# Substitutions in a minibinder against an IPExxxVDY family protein

The target is an IPExxxVDY family protein from a Bacteroidota bacterium.

Target sequence: MINHFTLDDLELEYPIIYGISTPLRHLKLGFEIERHPDFLVEFHEDIESYLGKSAHACYLIAYLDDNTQFLIIKNKGSKTLFYPRYKKVDYLLCAIGEEELNPEIIKIFTKLKGISICFALQKPQQKEILNFSQLQ

Starting minibinder: MDFKEWLLEKAKTLKQLKIAKNALIDEIKDELDELREEGASEEEQEEALAEPLDVLKAFREKIAEAKKQQ

This is the structural model for those sequences.
Amino acid sequence: MINHFTLDDLELEYPIIYGISTPLRHLKLGFEIERHPDFLVEFHEDIESYLGKSAHACYLIAYLDDNTQFLIIKNKGSKTLFYPRYKKVDYLLCAIGEEELNPEIIKIFTKLKGISICFALQKPQQKEILNFSQLQ
Amino acid sequence: MDFKEWLLEKAKTLKQLKIAKNALIDEIKDELDELREEGASEEEQEEALAEPLDVLKAFREKIAEAKKQQ
């Protein structure tokens, strides 16, 4: 059962969302990530944005060093952006659940071939938060 | 291994094959739109899309074969 998060949305403390800027298209991004021996990349079903009903391409990635998983979500969807405040961000790195991403993951991503920048984004505001709360 | 080999090995189930195929179609459309916006000739378009279209053909063949096994 999916719960509504209206009150929690006002006081929400989510794991930090990271943005990736890169010329790599989605499929080649997955390829380059899996060239790192500690990542296992899996195709994930598109994630539908809550507000815009926009379909967004997604990978589920395992970080084998600590046995955790996280998502990479394409910001540009079929209809809208997943995080509209950051229209120049190409992909979003999102923890699954309440745990922060391991900082080593961010360090690896900053060194991957073809990735221009990987950086922490500002916390989502009320109108964007429902897109991210569904990932919990 | 190279990108084409990786992609074809990564998508194994019918569901994964469909996801990868749809993503590839979307990327081909986006690339074609960008090439046309830049004023690329038809020859430049064909050259740029040759490999992605070849991969798309391979996915369509794999999907057709997987459906026969259902």
């Amino acid at each position: 059962m999916i719960n509504h998060f209206t009150l929690d949305d006002l006081e929400l403390e989510y794991p930090i969302i990271y943005g990736i800027s890169t010329p790599l298209r989605h499929l080649k991004l997955g390829f380059e990530i899996e060239r790192h021996p500690d990542f296992l990349v899996e195709f994930h079903e598109d994630i539908e944005s809550y507000l815009g009903k926009s379909a967004h391409a997604c990978y589920l990635i395992a970080y084998l060093d600590d046995n955790t998983q996280f998502l990479i979500i394409k910001n540009k969807g079929s209809k809208t952006l997943f995080y509209p405040r950051y229209k120049k961000v190409d992909y979003l790195l999102c923890a699954i659940g309440e745990e922060e991403l391991n900082p080593e993951i961010i360090k690896i991503f900053t060194k991957l071939k073809g990735i221009s920048i990987c950086f922490a984004l500002q916390k989502p505001q009320q109108k964007e938060i429902l897109n991210f709360s569904q990932l919990q | 291994m190279d990108f084409k080999e990786w992609l074809l090995e990564k998508a194994k189930t019918l569901k994964q094959l469909k996801i990868a195929k749809n993503a590839l179609i979307d990327e081909i459309k986006d690339e074609l739109d960008e090439l046309r916006e830049e004023g690329a000739s038809e020859e430049e378009q064909e050259e740029a899309l040759a490999e992605p279209l070849d991969v798309l053909k391979a996915f369509r063949e794999k999907i057709a074969e997987a459906k026969k096994q259902q």

All structures and binding effects here were computed, not measured, and may be mistaken.

1. The first variant combined L24A and A40F. The binder's Leu24, in helix 2, had packed against target Leu27, while Ala40, in a loop, had no lasting target contact. The pair was predicted to strengthen binding and became the template for further substitutions. Ala24 only grazed target Leu27, and Phe40 made no steady contact. Elsewhere, binder Glu51 gained a salt bridge to target Lys28, and binder Leu7 lost its packing on target Phe43. The binder may have settled differently, but neither substitution could be credited alone.

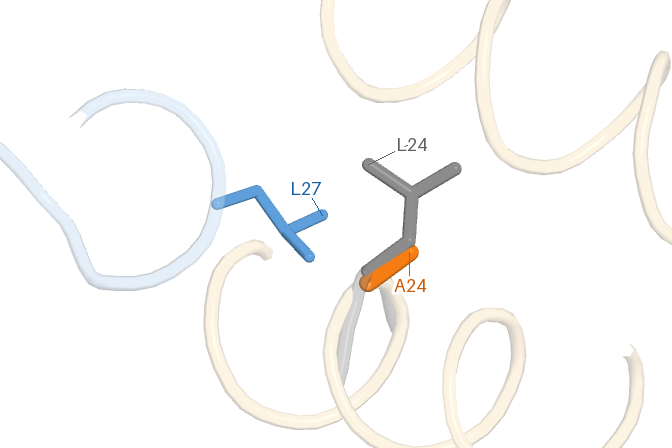
L24A beside target Leu27, with the old side chain in gray, the new one in orange and the target in blue. These views use one predicted model apiece and draw its polar contacts as dashes; the discussion ignores those that don't recur across predictions.

2. Q16L replaced a glutamine in helix 2 that had just brushed target Phe43. The variant was a far poorer predicted binder, and the template stayed. No reliable pose emerged. Leucine might seem a natural partner for an aromatic ring, and the contacts did not explain the loss.

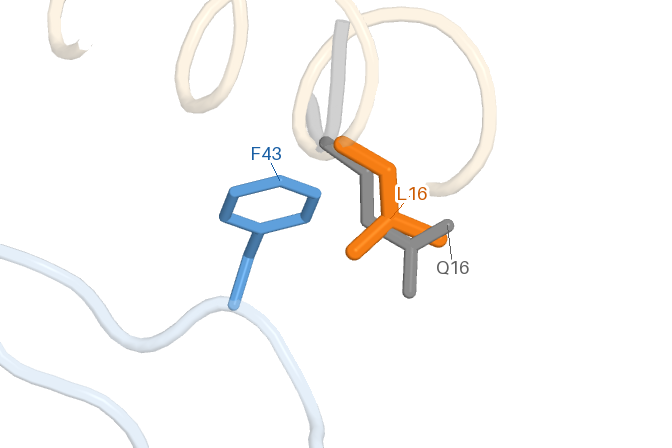
Q16L near target Phe43, overlaid on the template's pose.

3. K10N and A20F were made together. Lys10, in helix 1, had packed on target Glu34 and Phe43, formed a salt bridge with that glutamate and hydrogen-bonded to the backbone of target Val41. Ala20, in helix 2, had also rested on Phe43. The combination was expected to hurt binding severely, and the complex could not be modelled with confidence. Asparagine lacks lysine's reach and charge, and phenylalanine may have crowded the space alanine filled; either could have been responsible.

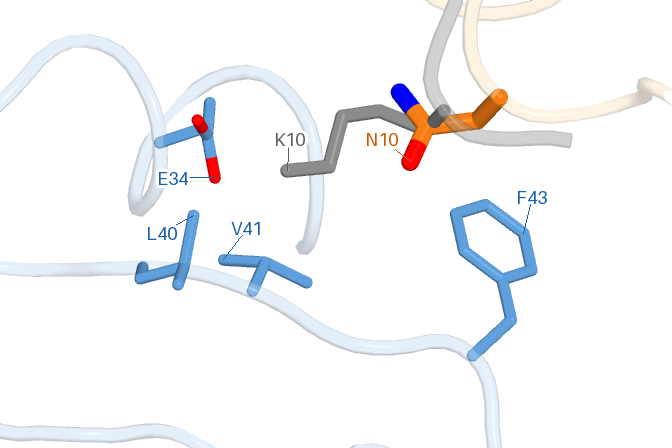
K10N with target Glu34, Leu40, Val41 and Phe43.

4. Next came F3K with E31Q. Phe3, in helix 1, had lain against Leu27, Lys28 and Phe31 of a target helix, and binder Glu31, in helix 2, had lightly touched target Arg25. This variant was far inferior by the score, with no dependable placement on the target. Putting a positive charge on a largely hydrophobic patch, beside another lysine, was a plausible cause, although E31Q may have contributed.

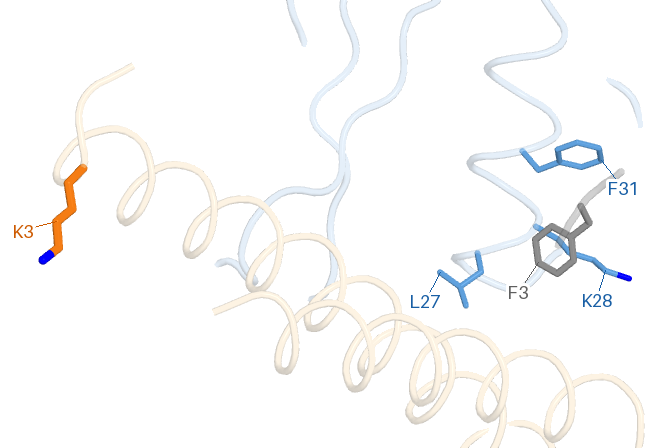
F3K overlaid on the template's pose, with target Leu27, Lys28 and Phe31.

5. Q16N shortened the glutamine at the edge of target Phe43 by one methylene group. The modelled interaction got stronger, and this variant became the template. Asn16 packed against the ring that glutamine had only skimmed. Given the result with leucine, the position seemed to prefer a compact polar side chain.

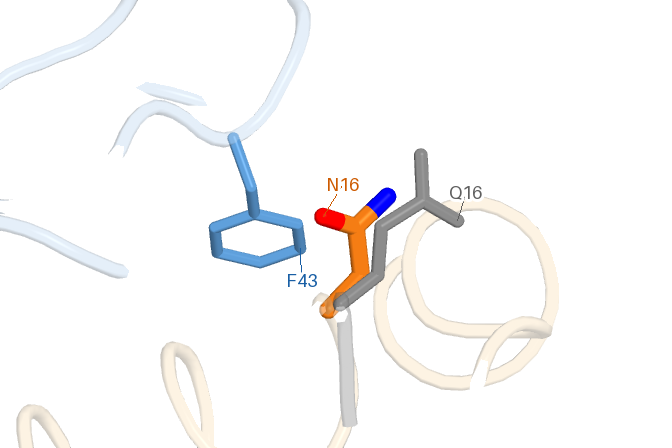
Q16N next to target Phe43.

6. E31H put histidine in place of the binder glutamate that had made slight contact with target Arg25. Predicted binding was essentially unchanged, so the template was kept. His31 did pack against the arginine, but that contact may merely have offset the loss of a negative charge near a positive one.

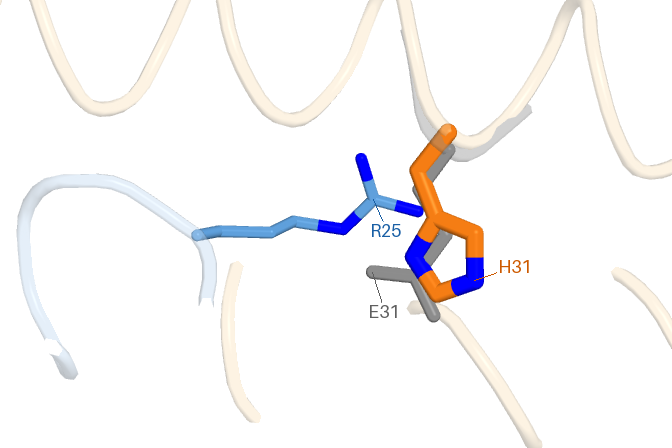
E31H next to target Arg25.

7. A23E and E27L both altered helix 2. Ala23 had packed on target Leu27. Binder Glu27 had packed on target Arg25 and Leu27 and hydrogen-bonded to the backbone of target His26 and Leu27. The pair was predicted to weaken binding greatly, and its pose was uncertain. One substitution brought a charge against a hydrophobic residue and the other removed a hydrogen-bond acceptor, so both were plausible causes.

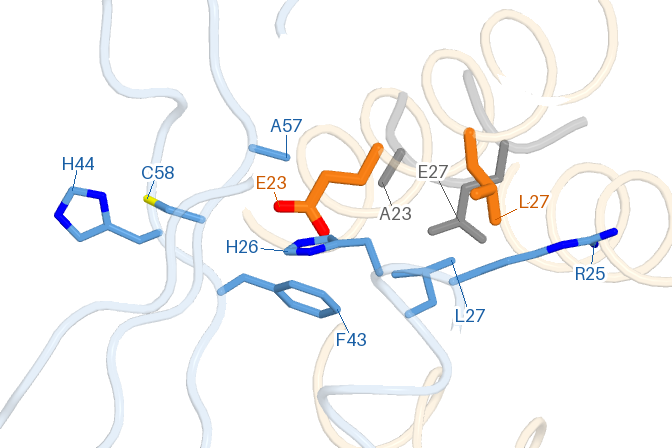
A23E and E27L with target Arg25, His26, Leu27, Phe43, His44, Ala57 and Cys58.

8. D2S was paired with E31H. Asp2, in the binder's N-terminal loop, had grazed target Phe31, and binder Glu31 had grazed target Arg25. The variant was about level with the template by the score and was not adopted. Ser2 remained marginal, and His31 again packed on the arginine. Since E31H alone had been neutral, D2S apparently mattered little.

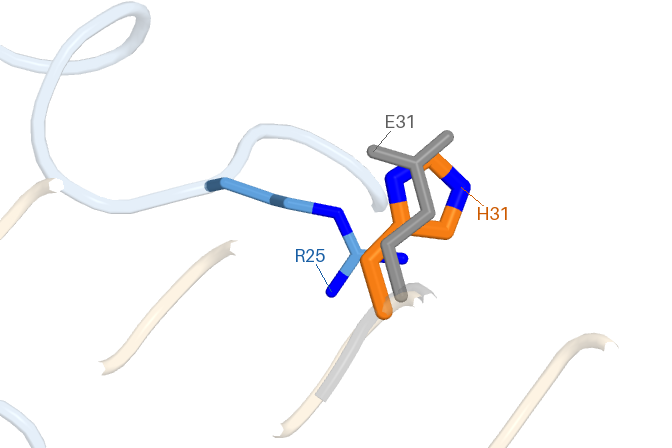
E31H and target Arg25 in the variant that also carried D2S.

9. D2E lengthened the same acidic residue on the fringe of target Phe31. It was expected neither to help nor to hurt, and the template stood. Glu2 made equally faint contact, suggesting that this position lay too far out to contribute much.

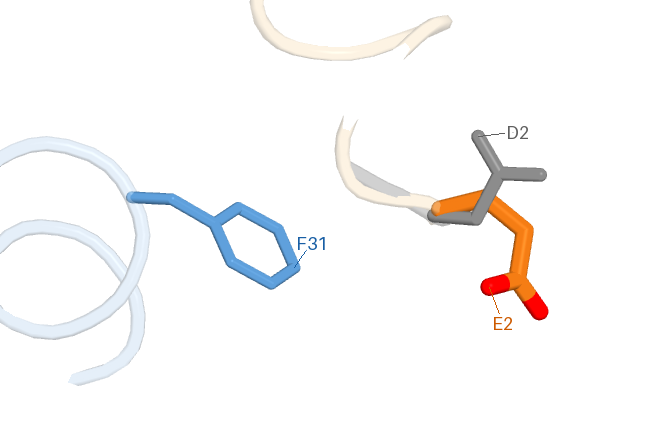
D2E near target Phe31.

10. K10N returned, this time with E27Q. In the template, Lys10 had formed salt bridges with target Glu34 and Glu42, alongside its packing and its bond to the Val41 backbone. Binder Glu27 had held the backbone of target His26 and Leu27. The modelled interaction became much weaker, and no trustworthy pose was found. Each substitution removed a charge from a hydrogen-bonding site, and their effects could not be separated.

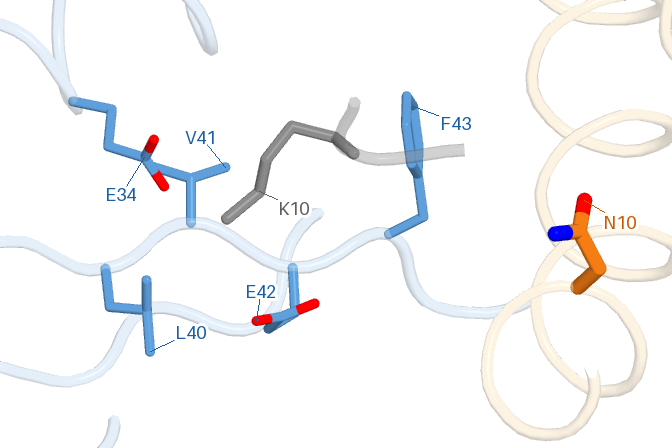
K10N overlaid on the template's pose, with target Glu34, Leu40, Val41, Glu42 and Phe43.

11. N16R was combined with E51N. Asn16 had packed on target Phe43, and Glu51, in helix 3, had formed a salt bridge with target Lys28. The result was a much poorer predicted binder whose position on the target was unclear. A long, charged arginine may have fitted badly where compact asparagine had sat, though the removal of Glu51 was not tested separately here.

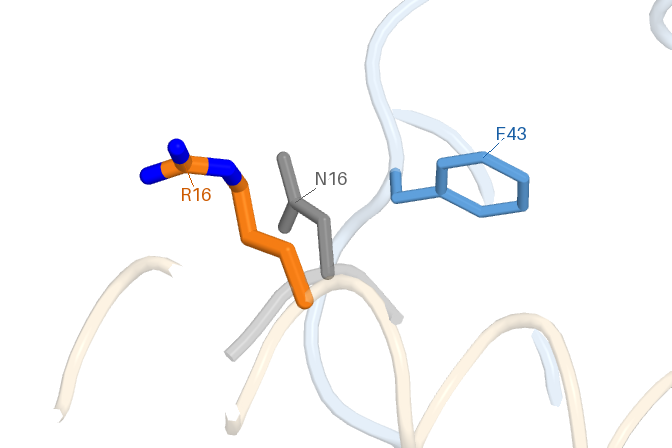
N16R beside target Phe43, overlaid on the template's pose.

12. F3Y and K62R were both conservative substitutions. Phe3 had packed on target Leu27, Lys28 and Phe31, whereas Lys62, in helix 3, had no persistent target contact. The variant was superior by the score and took over as the template. Tyr3 kept the same partners, and Arg62 also stayed clear of the target. Tyrosine preserves the aromatic ring while adding a hydroxyl, but the contacts showed neither why the pair helped nor which member mattered.

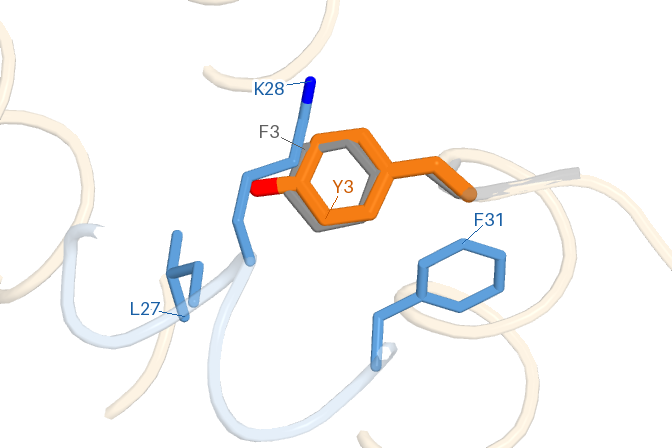
F3Y against target Leu27, Lys28 and Phe31.

13. E27Y replaced the binder glutamate that had packed on target Arg25, His26 and Leu27 and bonded to the backbone of the latter two. It was expected to hurt binding badly, and it gave no convincing pose. A bulky, neutral ring probably could not stand in for a carboxylate accepting backbone hydrogen bonds at the start of a target helix.

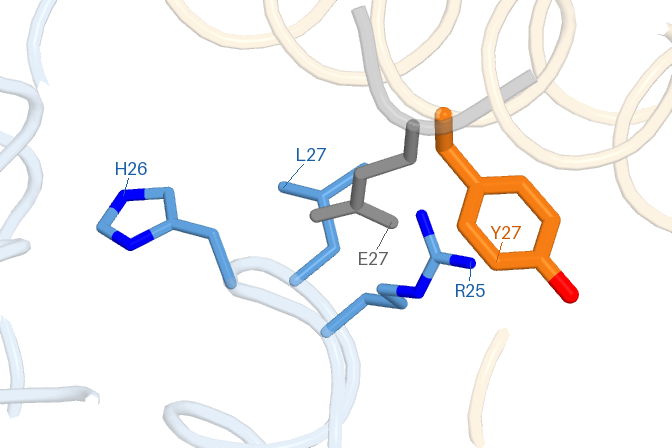
E27Y with target Arg25, His26 and Leu27.

14. E27D shortened that same backbone-bonding glutamate while retaining its charge. The substitution was predicted to strengthen binding and entered the template. Asp27 kept the hydrogen bonds to target His26 and Leu27 and the packing on Arg25 and His26, but no longer packed on Leu27. Binder Asp30 newly packed on target Arg25. The shorter side chain may have held the carboxylate in place with less flexibility to lose, or let helix 2 sit closer.

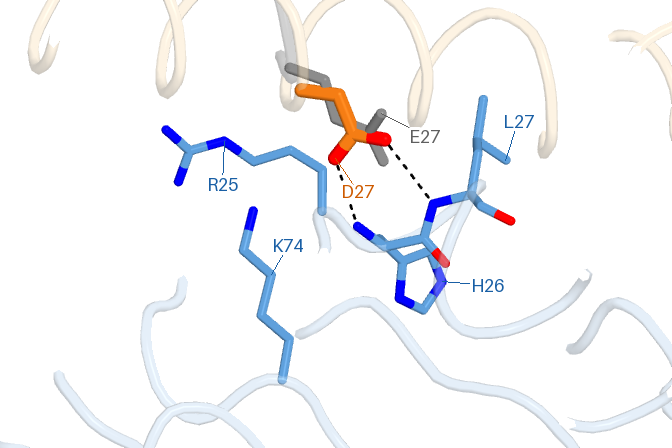
E27D with target Arg25, His26, Leu27 and Lys74.

15. A11K was made with E31F. Ala11, in the loop after helix 1, had packed on target Phe43, and binder Glu31 by now formed a salt bridge with target Arg25. The variant was far inferior by the score and could not be placed reliably. Lysine may have been too large or too polar beside Phe43, and phenylalanine could not keep the salt bridge. The earlier tolerance of histidine at position 31 pointed tentatively to A11K, but that was in a different template.

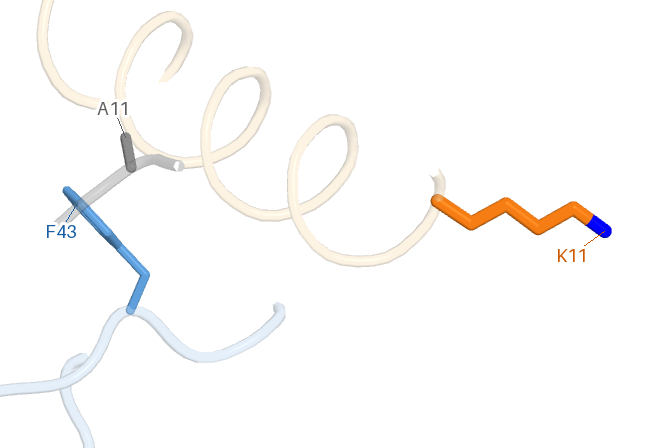
A11K near target Phe43, overlaid on the template's pose.

16. Y3K, on its own, replaced the ring that had lain across target Leu27, Lys28 and Phe31. The modelled interaction got far weaker, leaving the pose in doubt. Lysine at this position was thus enough to cause a large loss without E31Q. The patch probably needed a broad nonpolar face, and target Lys28 may have repelled the added charge.

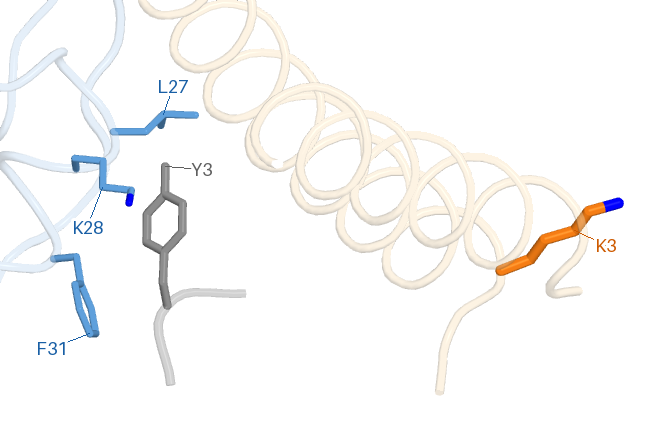
Y3K overlaid on the template's pose, with target Leu27, Lys28 and Phe31.

17. K10I was paired with A20P. Lys10 had bridged target Glu34 and Glu42 and bonded to the Val41 backbone, and both it and Ala20 had packed on target Phe43. The pair was predicted to weaken binding sharply, and no credible complex resulted. Isoleucine cannot make lysine's polar contacts, and proline tends to disrupt a helix, so either might have sufficed.

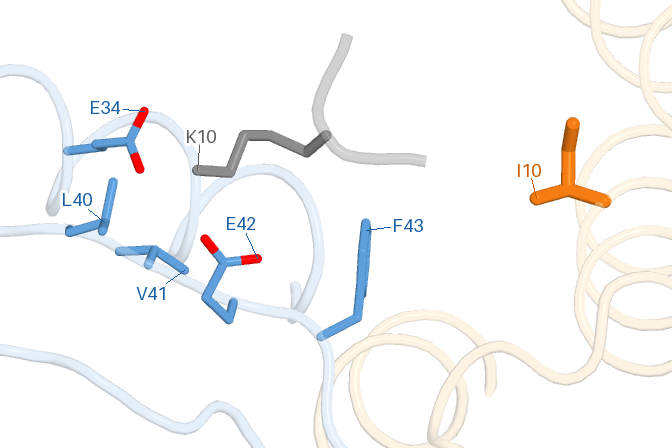
K10I overlaid on the template's pose, with target Glu34, Leu40, Val41, Glu42 and Phe43.

18. E51V removed the helix 3 glutamate that had paired with target Lys28. Predicted binding hardly moved, and the template was retained. Val51 had no steady target contact, while binder Tyr3 gained a hydrogen bond to the backbone of target Lys28. The salt bridge was either dispensable or offset by this new bond, which made N16R the likelier source of the loss in variant 11.

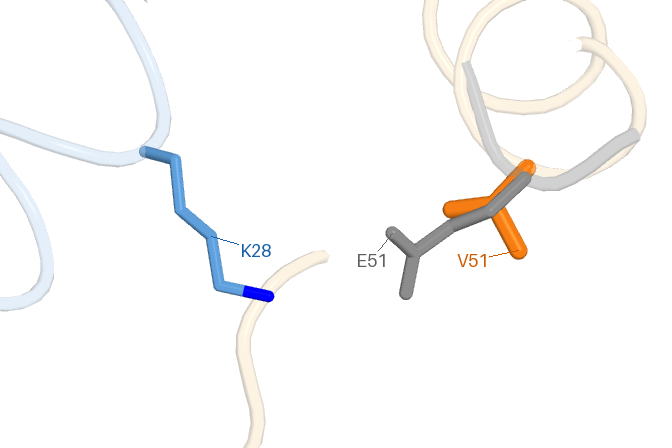
E51V near target Lys28.

19. D27Q and E34D were made together in helix 2. Asp27 had packed on target Arg25 and His26 and bonded to the backbone of His26 and Leu27, and binder Glu34 had formed a salt bridge with target Arg25. The variant was a far poorer predicted binder and was set aside. Yet Gln27 kept the backbone bonds and added packing on target Leu27, and Asp34 kept the salt bridge; only Asp30's packing on Arg25 disappeared. The contacts explained little of so large a drop. Losing the charge at position 27 may have mattered, but E34D could not be excluded.

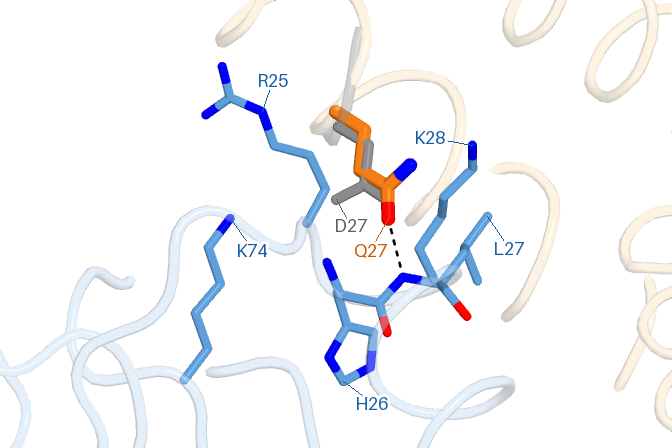
D27Q with target Arg25, His26, Leu27, Lys28 and Lys74.

The best design was the template from variant 14, carrying F3Y, Q16N, L24A, E27D, A40F and K62R. It was a far better predicted binder than the starting design, and its interface was modelled with confidence.

Final minibinder: MDYKEWLLEKAKTLKNLKIAKNAAIDDIKDELDELREEGFSEEEQEEALAEPLDVLKAFRERIAEAKKQQ

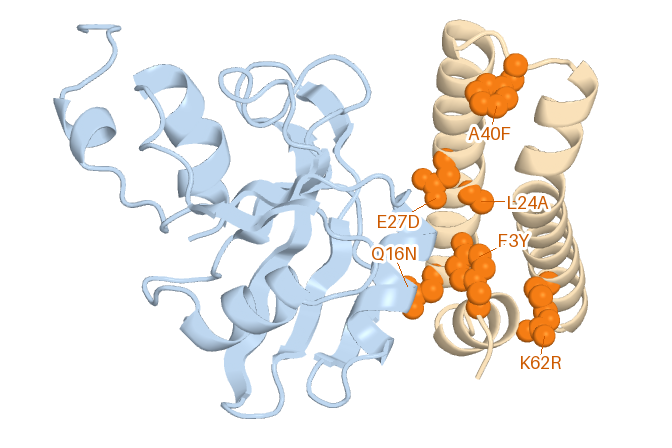
The whole final complex, with the target in pale blue, the binder in pale orange and side chains that differ from the start as orange spheres.

For this target, the predictions favored an aromatic residue at binder position 3, over target Leu27, Lys28 and Phe31. Binder Trp6, never varied, packed on target Gly30, Phe31, Glu34 and Val41. Around target Phe43, the favored design had a compact polar Asn16 together with Ala11, Ile19 and Ala20, while Ala23 rested on target Leu27.

The predictions also favored an acid at binder position 27, preferably aspartate, to bond with the backbone of target His26 and Leu27. Nearby, binder Asp30, Glu31 and Glu34 met the positive charges of target Arg25, Lys74 and Lys76. Binder Lys10 reached target Glu34, Glu42 and the Val41 backbone, and binder Lys15 paired with target Glu45. Positions 2, 31 and 51 tolerated some changes without benefit.

The clearest substitutions to avoid, by these predictions, were lysine at position 3, leucine at 16 and tyrosine at 27. Replacing Lys10, neutralizing position 27 in other ways or replacing the alanines at 11, 20 and 23 also accompanied large predicted losses, though always alongside another substitution.